A helical minibinder against a DUF3575 domain-containing protein

The starting design is a 63-residue minibinder whose two helices lie across strands and neighbouring loops of a DUF3575 domain-containing protein. All structures and changes in binding here are computed, not measured.

Target: MKKIVILIAILGSSFAKAQQEVKADLFDALAYKTIEISYEYYIGDQSSVGASVLLNFEKRGAGFFVYNEHQMITPYFRHYFTASKNWNYFGEVFLGINTGEKEIKIDGKVIDYKDYTDGALGVAGGTKYISNGGFVIDIYAGLGRNMFSSSSPSVVPRVGVNLGYRF

Starting design: MSKLERLKMEYMTLQNQAFGKLAEHLAAPSEEIDDEINSILKEQFEVMIQIIQQMIKEYLESN

Predicted starting complex, target first:
């Protein structure tokens, strides 16, 4: 089953059936070199699965909104509470597999860094607008809790203003 | 101002325009407003691609 079959299915159906989206979030990009790219696949009229990949190129940033996470892969499931033409609202459950560095401090002075990898389980909610031409604005906010490593932050934010395309 | 900073400002200008039109659409939906939003989002998407390309370029040049 290839990308050509997916394209034919999209063209031959109403846009409510077996649709997919690619999206990107340039979250707070003026001060940070952070990018998140997402792929979402609709598994029913009001349900979807997807995955996001976040890459933080600002490894040890000094900005006000510096992410601890250097990388995160976030499989997620969404349920859309409405089925309107342009505007819909959703809830999401997600698993954020994340990596980063923890600062080791003595008397407020950083003396070392410790790598961590963890998985965070969380929830988010948001809204999605789709234009007649297939462009998507996808706004969400949520939180997860890291579950396995003592070196990771306990709380993992999941926030975004995504711009994308449904095909 | 750097190319990346200019592109980010352009992106945010288009985002503000899109939000303004989304608010108009929410208050009084019409196909004309939806067509305007589609135009804005298409242009914003093109800027987004340029930002991603520029971020990758700057990363590679610094490493």
């Amino acid at each position: 089953m290839k990308k050509i079959v997916i394209l034919i299915a999209i063209l031959g159906s109403s846009f409510a059936k077996a649709q997919q989206e690619v999206k990107a979030d340039l979250f707070d990009a003026l001060a940070y070199k952070t990018i998140e790219i997402s792929y979402e696949y609709y598994i029913g009229d009001q349900s979807s699965v997807g995955a996001s990949v976040l890459l933080n190129f600002e490894k040890r940033g000094a900005g006000f909104f510096v992410y601890n996470e250097h990388q995160m892969i976030t499989p997620y499931f969404r349920h859309y509470f409405t089925a309107s033409k342009n505007w819909n609202y959703f809830g999401e459950v997600f698993l954020g597999i994340n990596t980063g560095e923890k600062e080791i401090k003595i008397d407020g002075k950083v003396i070392d860094y410790k790598d961590y990898t963890d998985g965070a389980l969380g929830v988010a909610g948001g809204t999605k607008y789709i234009s007649n031409g297939g462009f998507v604005i996808d706004i969400y906010a949520g939180l997860g809790r890291n579950m396995f490593s003592s070196s990771s932050p306990s709380v993992v934010p999941r926030v975004g203003v995504n711009l994308g395309y449904r095909f | 101002m750097s190319k990346l900073e200019r592109l980010k400002m352009e992106y945010m200008t288009l985002q503000n325009q899109a939000f303004g039109k989304l608010a108009e659409h929410l208050a009084a939906p019409s196909e004309e407003i939806d067509d305007e939003i589609n135009s804005i989002l298409k242009e914003q998407f093109e800027v987004m691609i340029q930002i991603i390309q520029q971020m990758i370029k700057e990363y590679l040049e610094s490493n």

From binder helix 2, Ile37, Leu41, Gln44 and Phe45 cover a largely hydrophobic surface that includes target Tyr129, Phe135, Ile137 and Leu163. Binder Glu31, Asp34 and Asn38 make polar contacts beside it. Helix 1 reaches from target Leu30 to target Trp87.

1. Predicted binding after L41M is sharply reduced. Binder Leu41, on helix 2, nestles among target Tyr129, Phe135, Ile137 and Leu163, whereas the methionine variant has no reliably modelled position on the target. Both residues are hydrophobic, which suggests that the site depends on leucine's branched shape.

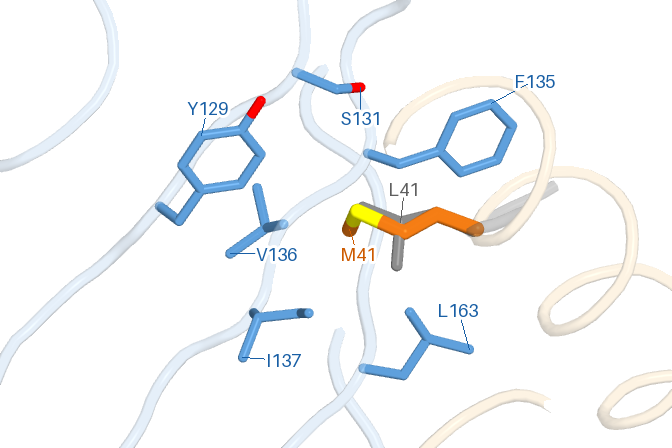
L41M, with the old side chain in gray, the new one in orange, and target residues including Tyr129, Phe135, Ile137 and Leu163 in blue. Only one of the repeated predictions is pictured each time, with dashes for its possible hydrogen bonds; the text goes by what most predictions agree on, which may be fewer bonds.

2. The E31R variant is expected to bind the target far worse. Binder Glu31, early in helix 2, forms a salt bridge with target Lys85 and a hydrogen bond to target Asn132. With arginine, no dependable complex emerges. Placing a positive charge beside the lysine is a plausible cause.

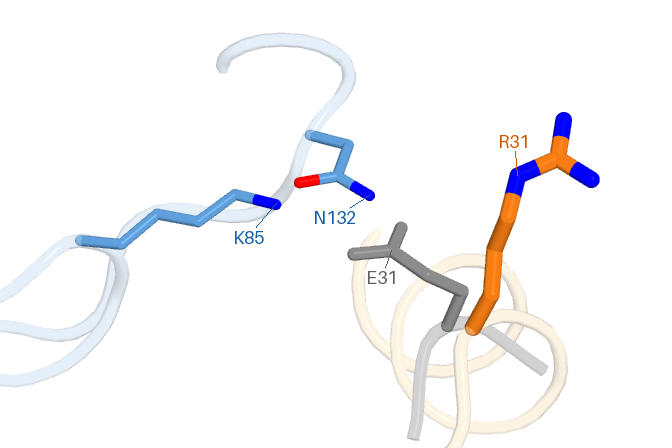
E31R, laid onto the earlier pose beside target Lys85 and Asn132.

3. What K42M does to predicted binding, relative to the running best, is essentially nothing. Lysine and methionine at this helix 2 position both rest against target Phe135, so the contact seems to need only a nonpolar stretch of side chain. The binder keeps Lys42.

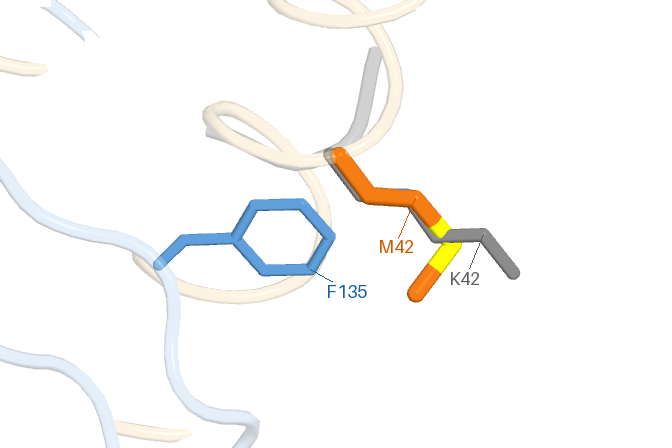
K42M next to target Phe135.

4. The computed verdict on N38S with F45Q is much weaker binding. Binder Asn38 hydrogen-bonds to target Ser131 and the Gly133 backbone, while binder Phe45 covers target Phe135, Leu163, Gly164 and Tyr165. The variant's placement is uncertain. Serine may fall short of those partners and glutamine may be too polar for that surface, but their effects cannot be separated.

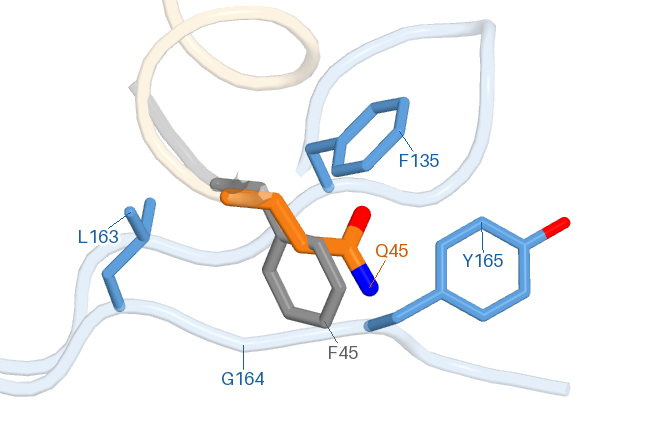
F45Q, overlaid on the earlier pose with target Phe135, Leu163, Gly164 and Tyr165.

5. After D34F and I37V together, modelled binding falls steeply. Both original helix 2 residues engage target Tyr129, Asp34 by a hydrogen bond and Ile37 by packing. The variant yields no trustworthy pose. Phenylalanine cannot make that bond and valine offers less surface, so either could contribute.

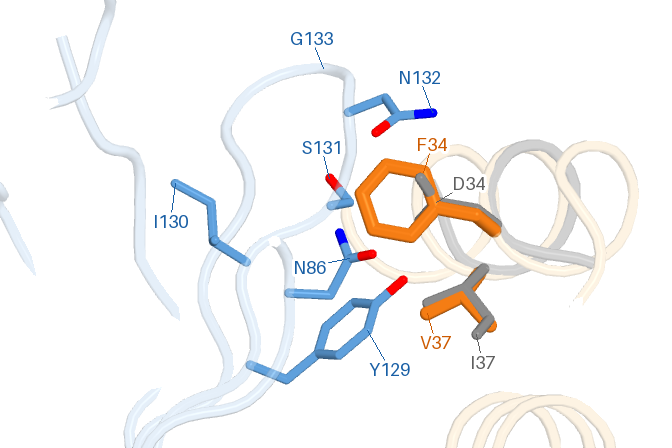
D34F and I37V, laid onto the earlier pose near target Asn86, Tyr129 and Ser131.

6. The I37W variant is predicted to bind far worse. Binder Ile37 sits against the ring of target Tyr129, and with tryptophan there the binder cannot be placed with confidence. The large indole probably lacks room beside the target's strand.

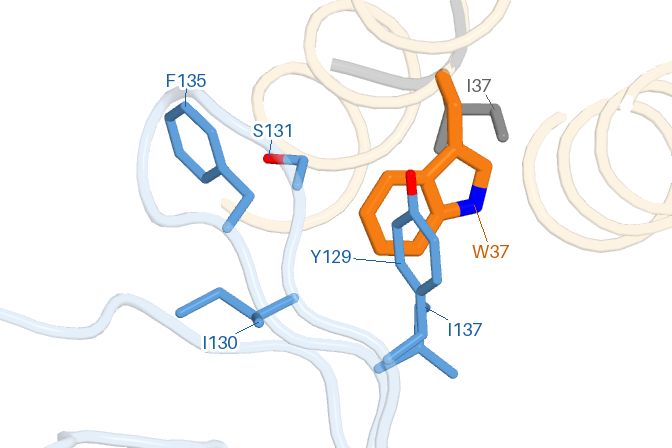
I37W, superimposed on the earlier pose by target Tyr129, Ile130 and Ser131.

7. What Q15V with M55Q does to expected binding is reduce it greatly. Binder Gln15, on helix 1, only grazes target Ile137 and Val161, and binder Met55, on helix 2, has no lasting target contact. The variant gives no convincing complex, a loss these sparse contacts do not explain.

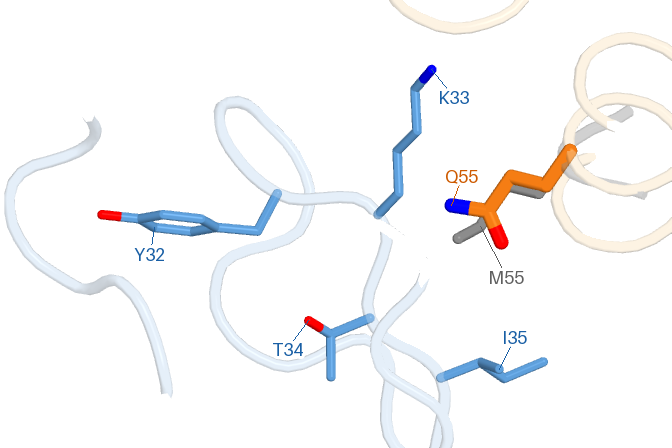
M55Q, laid onto the earlier pose with target Tyr32, Lys33, Thr34 and Ile35.

8. The verdict on I51V is improved predicted binding. Late in binder helix 2, isoleucine and valine both lean on target Leu26. Valine is one carbon smaller and may fit that loop more comfortably, though the unchanged contact leaves the reason open. This variant becomes the running best.

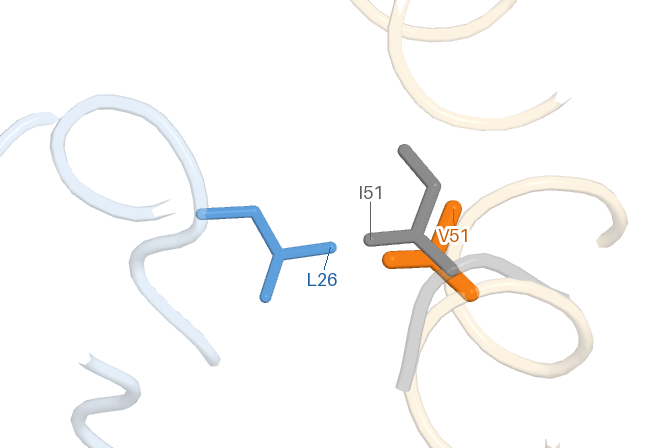
I51V beside target Leu26.

9. Binding after L26Y and L41W is predicted to be much reduced. The binder's own Leu26, on helix 1, touches target Trp87, and its Leu41 occupies the hydrophobic site between target Tyr129 and Leu163. With both enlarged, the pose is unreliable. Crowding at position 41 would fit the shape preference suggested by L41M, but the tyrosine may also matter.

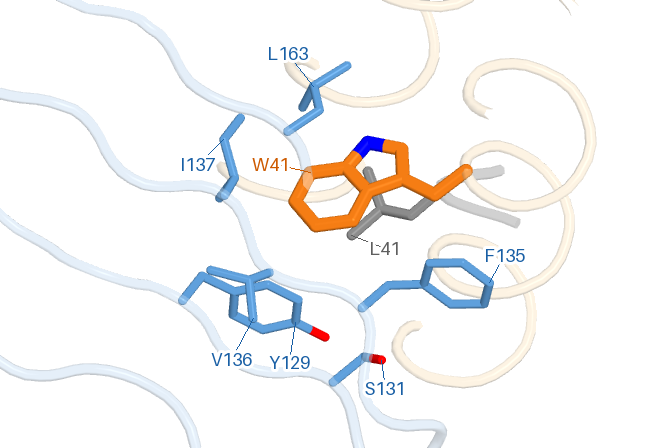
L41W among target Tyr129, Phe135, Ile137 and Leu163.

10. The variant with D34N and N38D is predicted to bind better. Binder Asn34 keeps the hydrogen bond to target Tyr129 and adds one to target Asn86. Binder Asp38 preserves the bonds to target Ser131 and the Gly133 backbone, and binder His25 now meets target Trp87. Moving the negative charge one turn along helix 2 apparently allows a fuller polar network. Both substitutions join I51V in the running best.

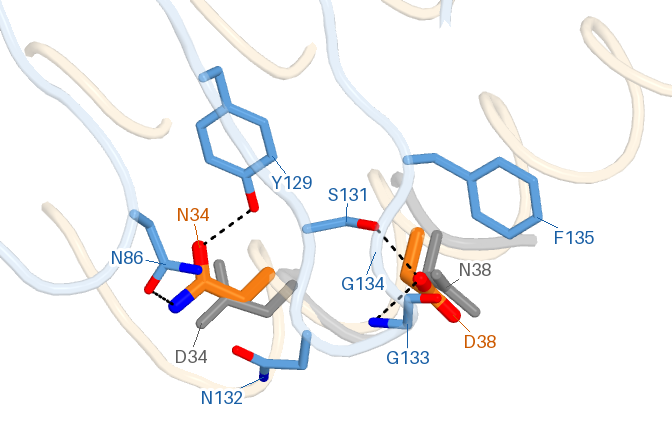
D34N and N38D with target Asn86, Tyr129, Ser131 and Gly133.

11. Relative to the running best, L22M with D38N does essentially nothing to modelled binding. On helix 1, Met22 touches target Trp87, Tyr129 and Ile137 as leucine does, and binder Asn38 retains the aspartate's contacts. Binder His25 trades packing against target Trp87 for a hydrogen bond to it and contact with Asn86, while binder Asn34 gains a bond to the target Asn132 backbone. Position 38 seems to accept acid or amide. Neither substitution is kept.

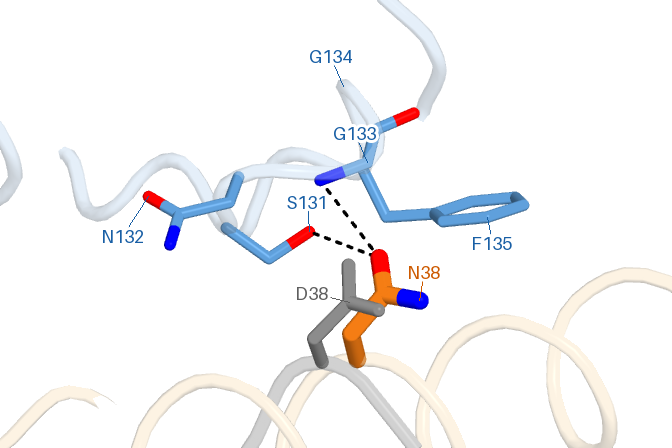
D38N near target Ser131, Asn132 and Gly133.

12. For L22F with L41G, the computed verdict is far weaker binding. Binder Leu22 lies against target Trp87, Tyr129 and Ile137, and binder Leu41 against target Tyr129, Phe135 and Leu163. No credible arrangement is found for the variant. Glycine likely leaves a cavity and loosens the helix, while phenylalanine may crowd its neighbours.

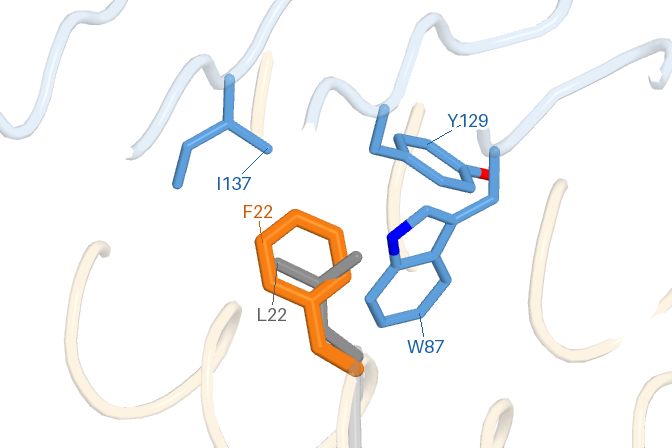
L22F, overlaid on the earlier pose with target Trp87, Tyr129 and Ile137.

13. Expected binding after Y11F and E31Q drops a long way. Binder Tyr11, on helix 1, contacts target Leu26, and binder Glu31 pairs with target Lys85 and Asn132. How the variant sits is unresolved. It lacks both a hydroxyl and the charge needed for a salt bridge, and either loss could be responsible.

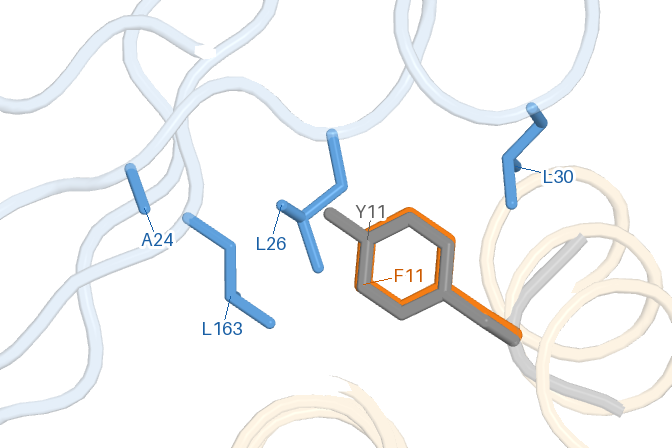
Y11F, laid onto the earlier pose near target Ala24, Leu26, Leu30 and Leu163.

14. The variant carrying L41F and Q44I binds far worse in the prediction. Binder Leu41 and Gln44, a turn apart, share target Leu163 as a partner, and their replacements give no dependable pose. A rigid ring next to a β-branched side chain may fit this surface badly, despite the added hydrophobicity.

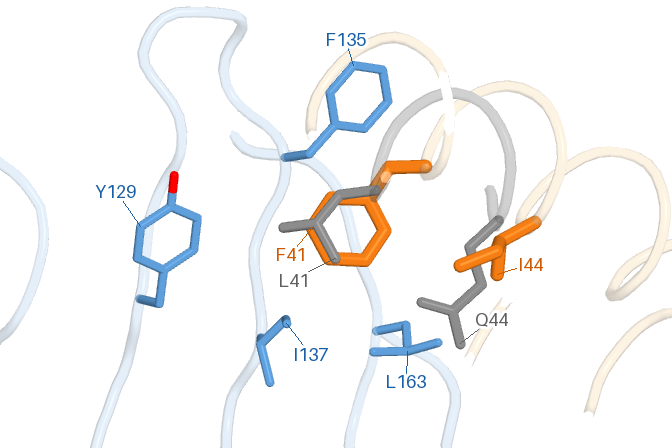
L41F and Q44I with target Tyr129, Phe135, Ile137 and Leu163.

15. What N34D with Q44I does to predicted binding is cut it severely. Binder Asn34 bonds to target Asn86 and Tyr129, and binder Gln44 rests on target Leu163. The variant's placement is too uncertain to assign contacts. Asp34 might repel the binder's nearby Asp38, and Q44I also appears in the previous variant, but neither is tested alone.

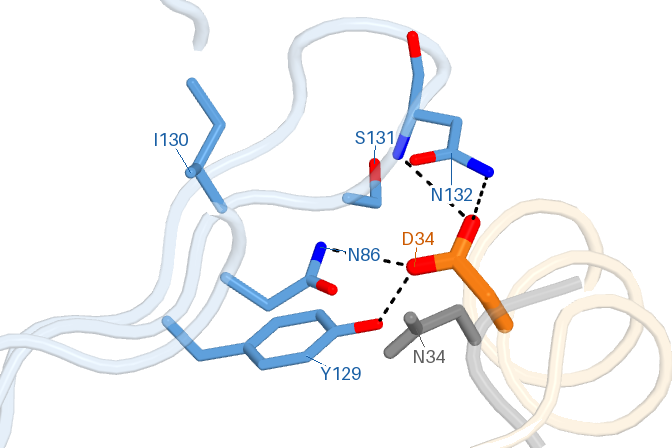
N34D beside target Asn86, Tyr129 and Asn132.

16. The modelled verdict on L22V with E31K is worsened binding. Binder Val22 still reaches target Trp87 and Tyr129 but not Ile137, and binder Lys31 gives up the glutamate's links to target Lys85 and Asn132. Binder Asn34 shifts from target Asn86 to Asn132, while binder His25 and Asp38 lose their packing against target Trp87 and Ser131, respectively. Shorter reach and reversed charge may both contribute.

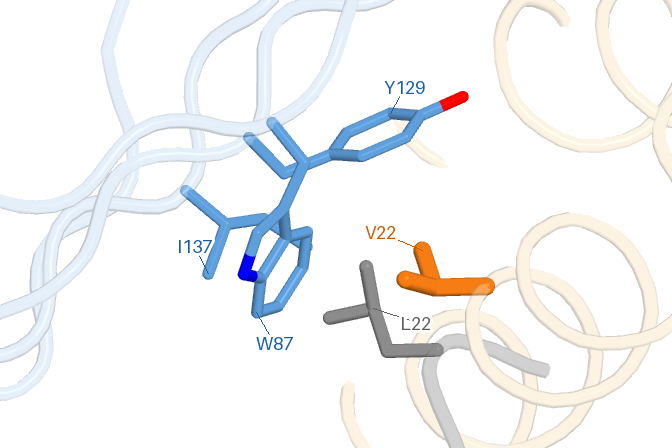
L22V with target Trp87, Tyr129 and Ile137.

17. Computed binding after Q44Y is greatly reduced. Tyrosine touches target Leu163 just as glutamine does. Binder Ile52 gains contact with target Leu26, and binder His25 loses its packing against target Trp87. The bulky ring may shift how the binder sits, though these modest changes hardly account for so large a drop.

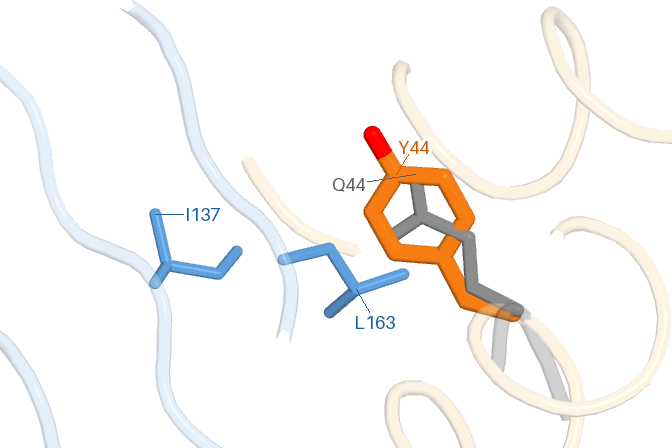
Q44Y next to target Ile137 and Leu163.

18. The variant with K8H and H25Q, both on helix 1, is expected to bind better. Binder Lys8 hydrogen-bonds to the backbone of target Ala29, whereas His8 bonds to that of target Leu26. Both touch target Leu30, which binder Leu4 and Glu5 now also reach. Binder Gln25 keeps the histidine's contact with target Trp87 but not Tyr129. A closer fit to the Leu30 loop may explain the gain, although neither substitution is isolated. Both enter the running best.

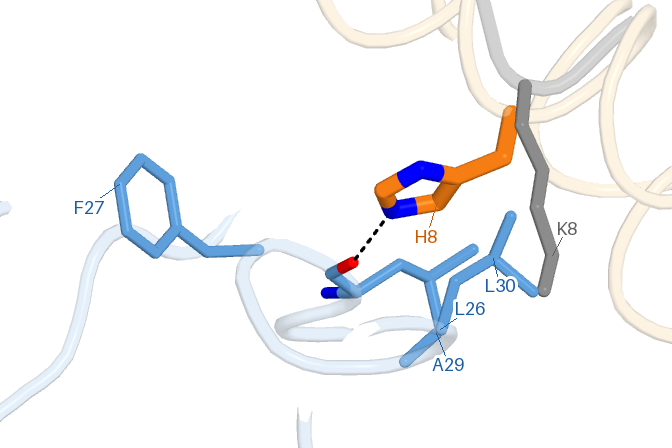
K8H beside target Leu26, Phe27, Ala29 and Leu30.

19. Relative to the running best, F19L with L41V reduces predicted binding markedly. Binder Phe19, on helix 1, covers target Ile137, Ile139 and Val161, which leucine merely brushes. Binder Val41 retains target Phe135, Ile137 and Leu163 but loses Tyr129. The smaller side chains probably leave the interface underfilled, and a new hydrogen bond from binder Tyr11 to the target Leu26 backbone does not compensate.

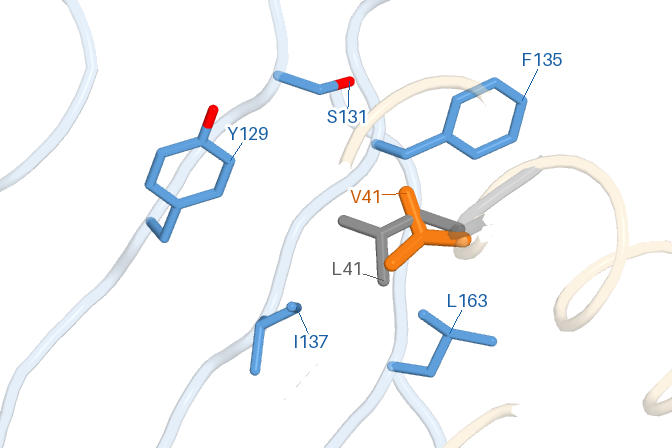
L41V among target Tyr129, Phe135, Ile137 and Leu163.

The best design overall is variant 18, which carries K8H, H25Q, D34N, N38D and I51V. It is predicted to bind far better than the starting design, and its interface is modelled with confidence.

Final design: MSKLERLHMEYMTLQNQAFGKLAEQLAAPSEEINDEIDSILKEQFEVMIQVIQQMIKEYLESN

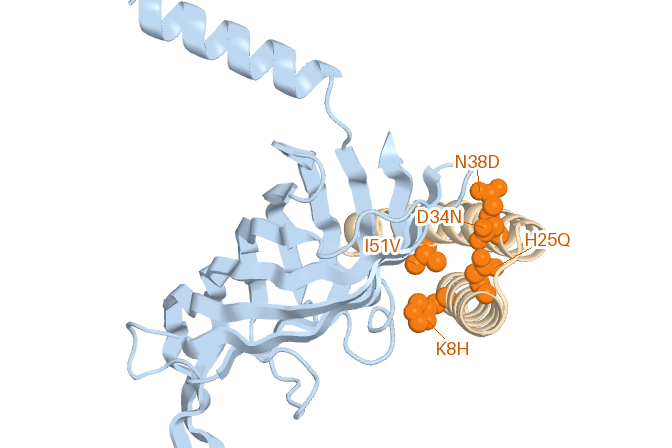
The final complex, with the target in pale blue, the binder in pale orange and the side chains that differ from the start as orange spheres.

The predictions favor a binder that fits the target's hydrophobic strands closely, with Leu41 at the centre and Phe19, Leu22, Ile37 and Phe45 around it. Every variant that replaces Leu41 fares far worse, although only methionine is tried alone. Binder position 22 appears to accept leucine or methionine, and position 42 lysine or methionine.

At the polar edge, they favor binder Glu31 near target Lys85 and Asn132, although only its bond to Asn132 persists in the final model. Binder Asn34 bridges target Asn86 and Tyr129, and aspartate or asparagine at 38 suits target Ser131 and Gly133. Against the target's Leu26 and Leu30 loop, the preference is for a compact Val51 and for His8, the latter tried only together with Gln25. The predictions argue against large aromatics at binder positions 37 and 44, a positive charge at 31, and shrinking the hydrophobic side chains at 19 and 41 together.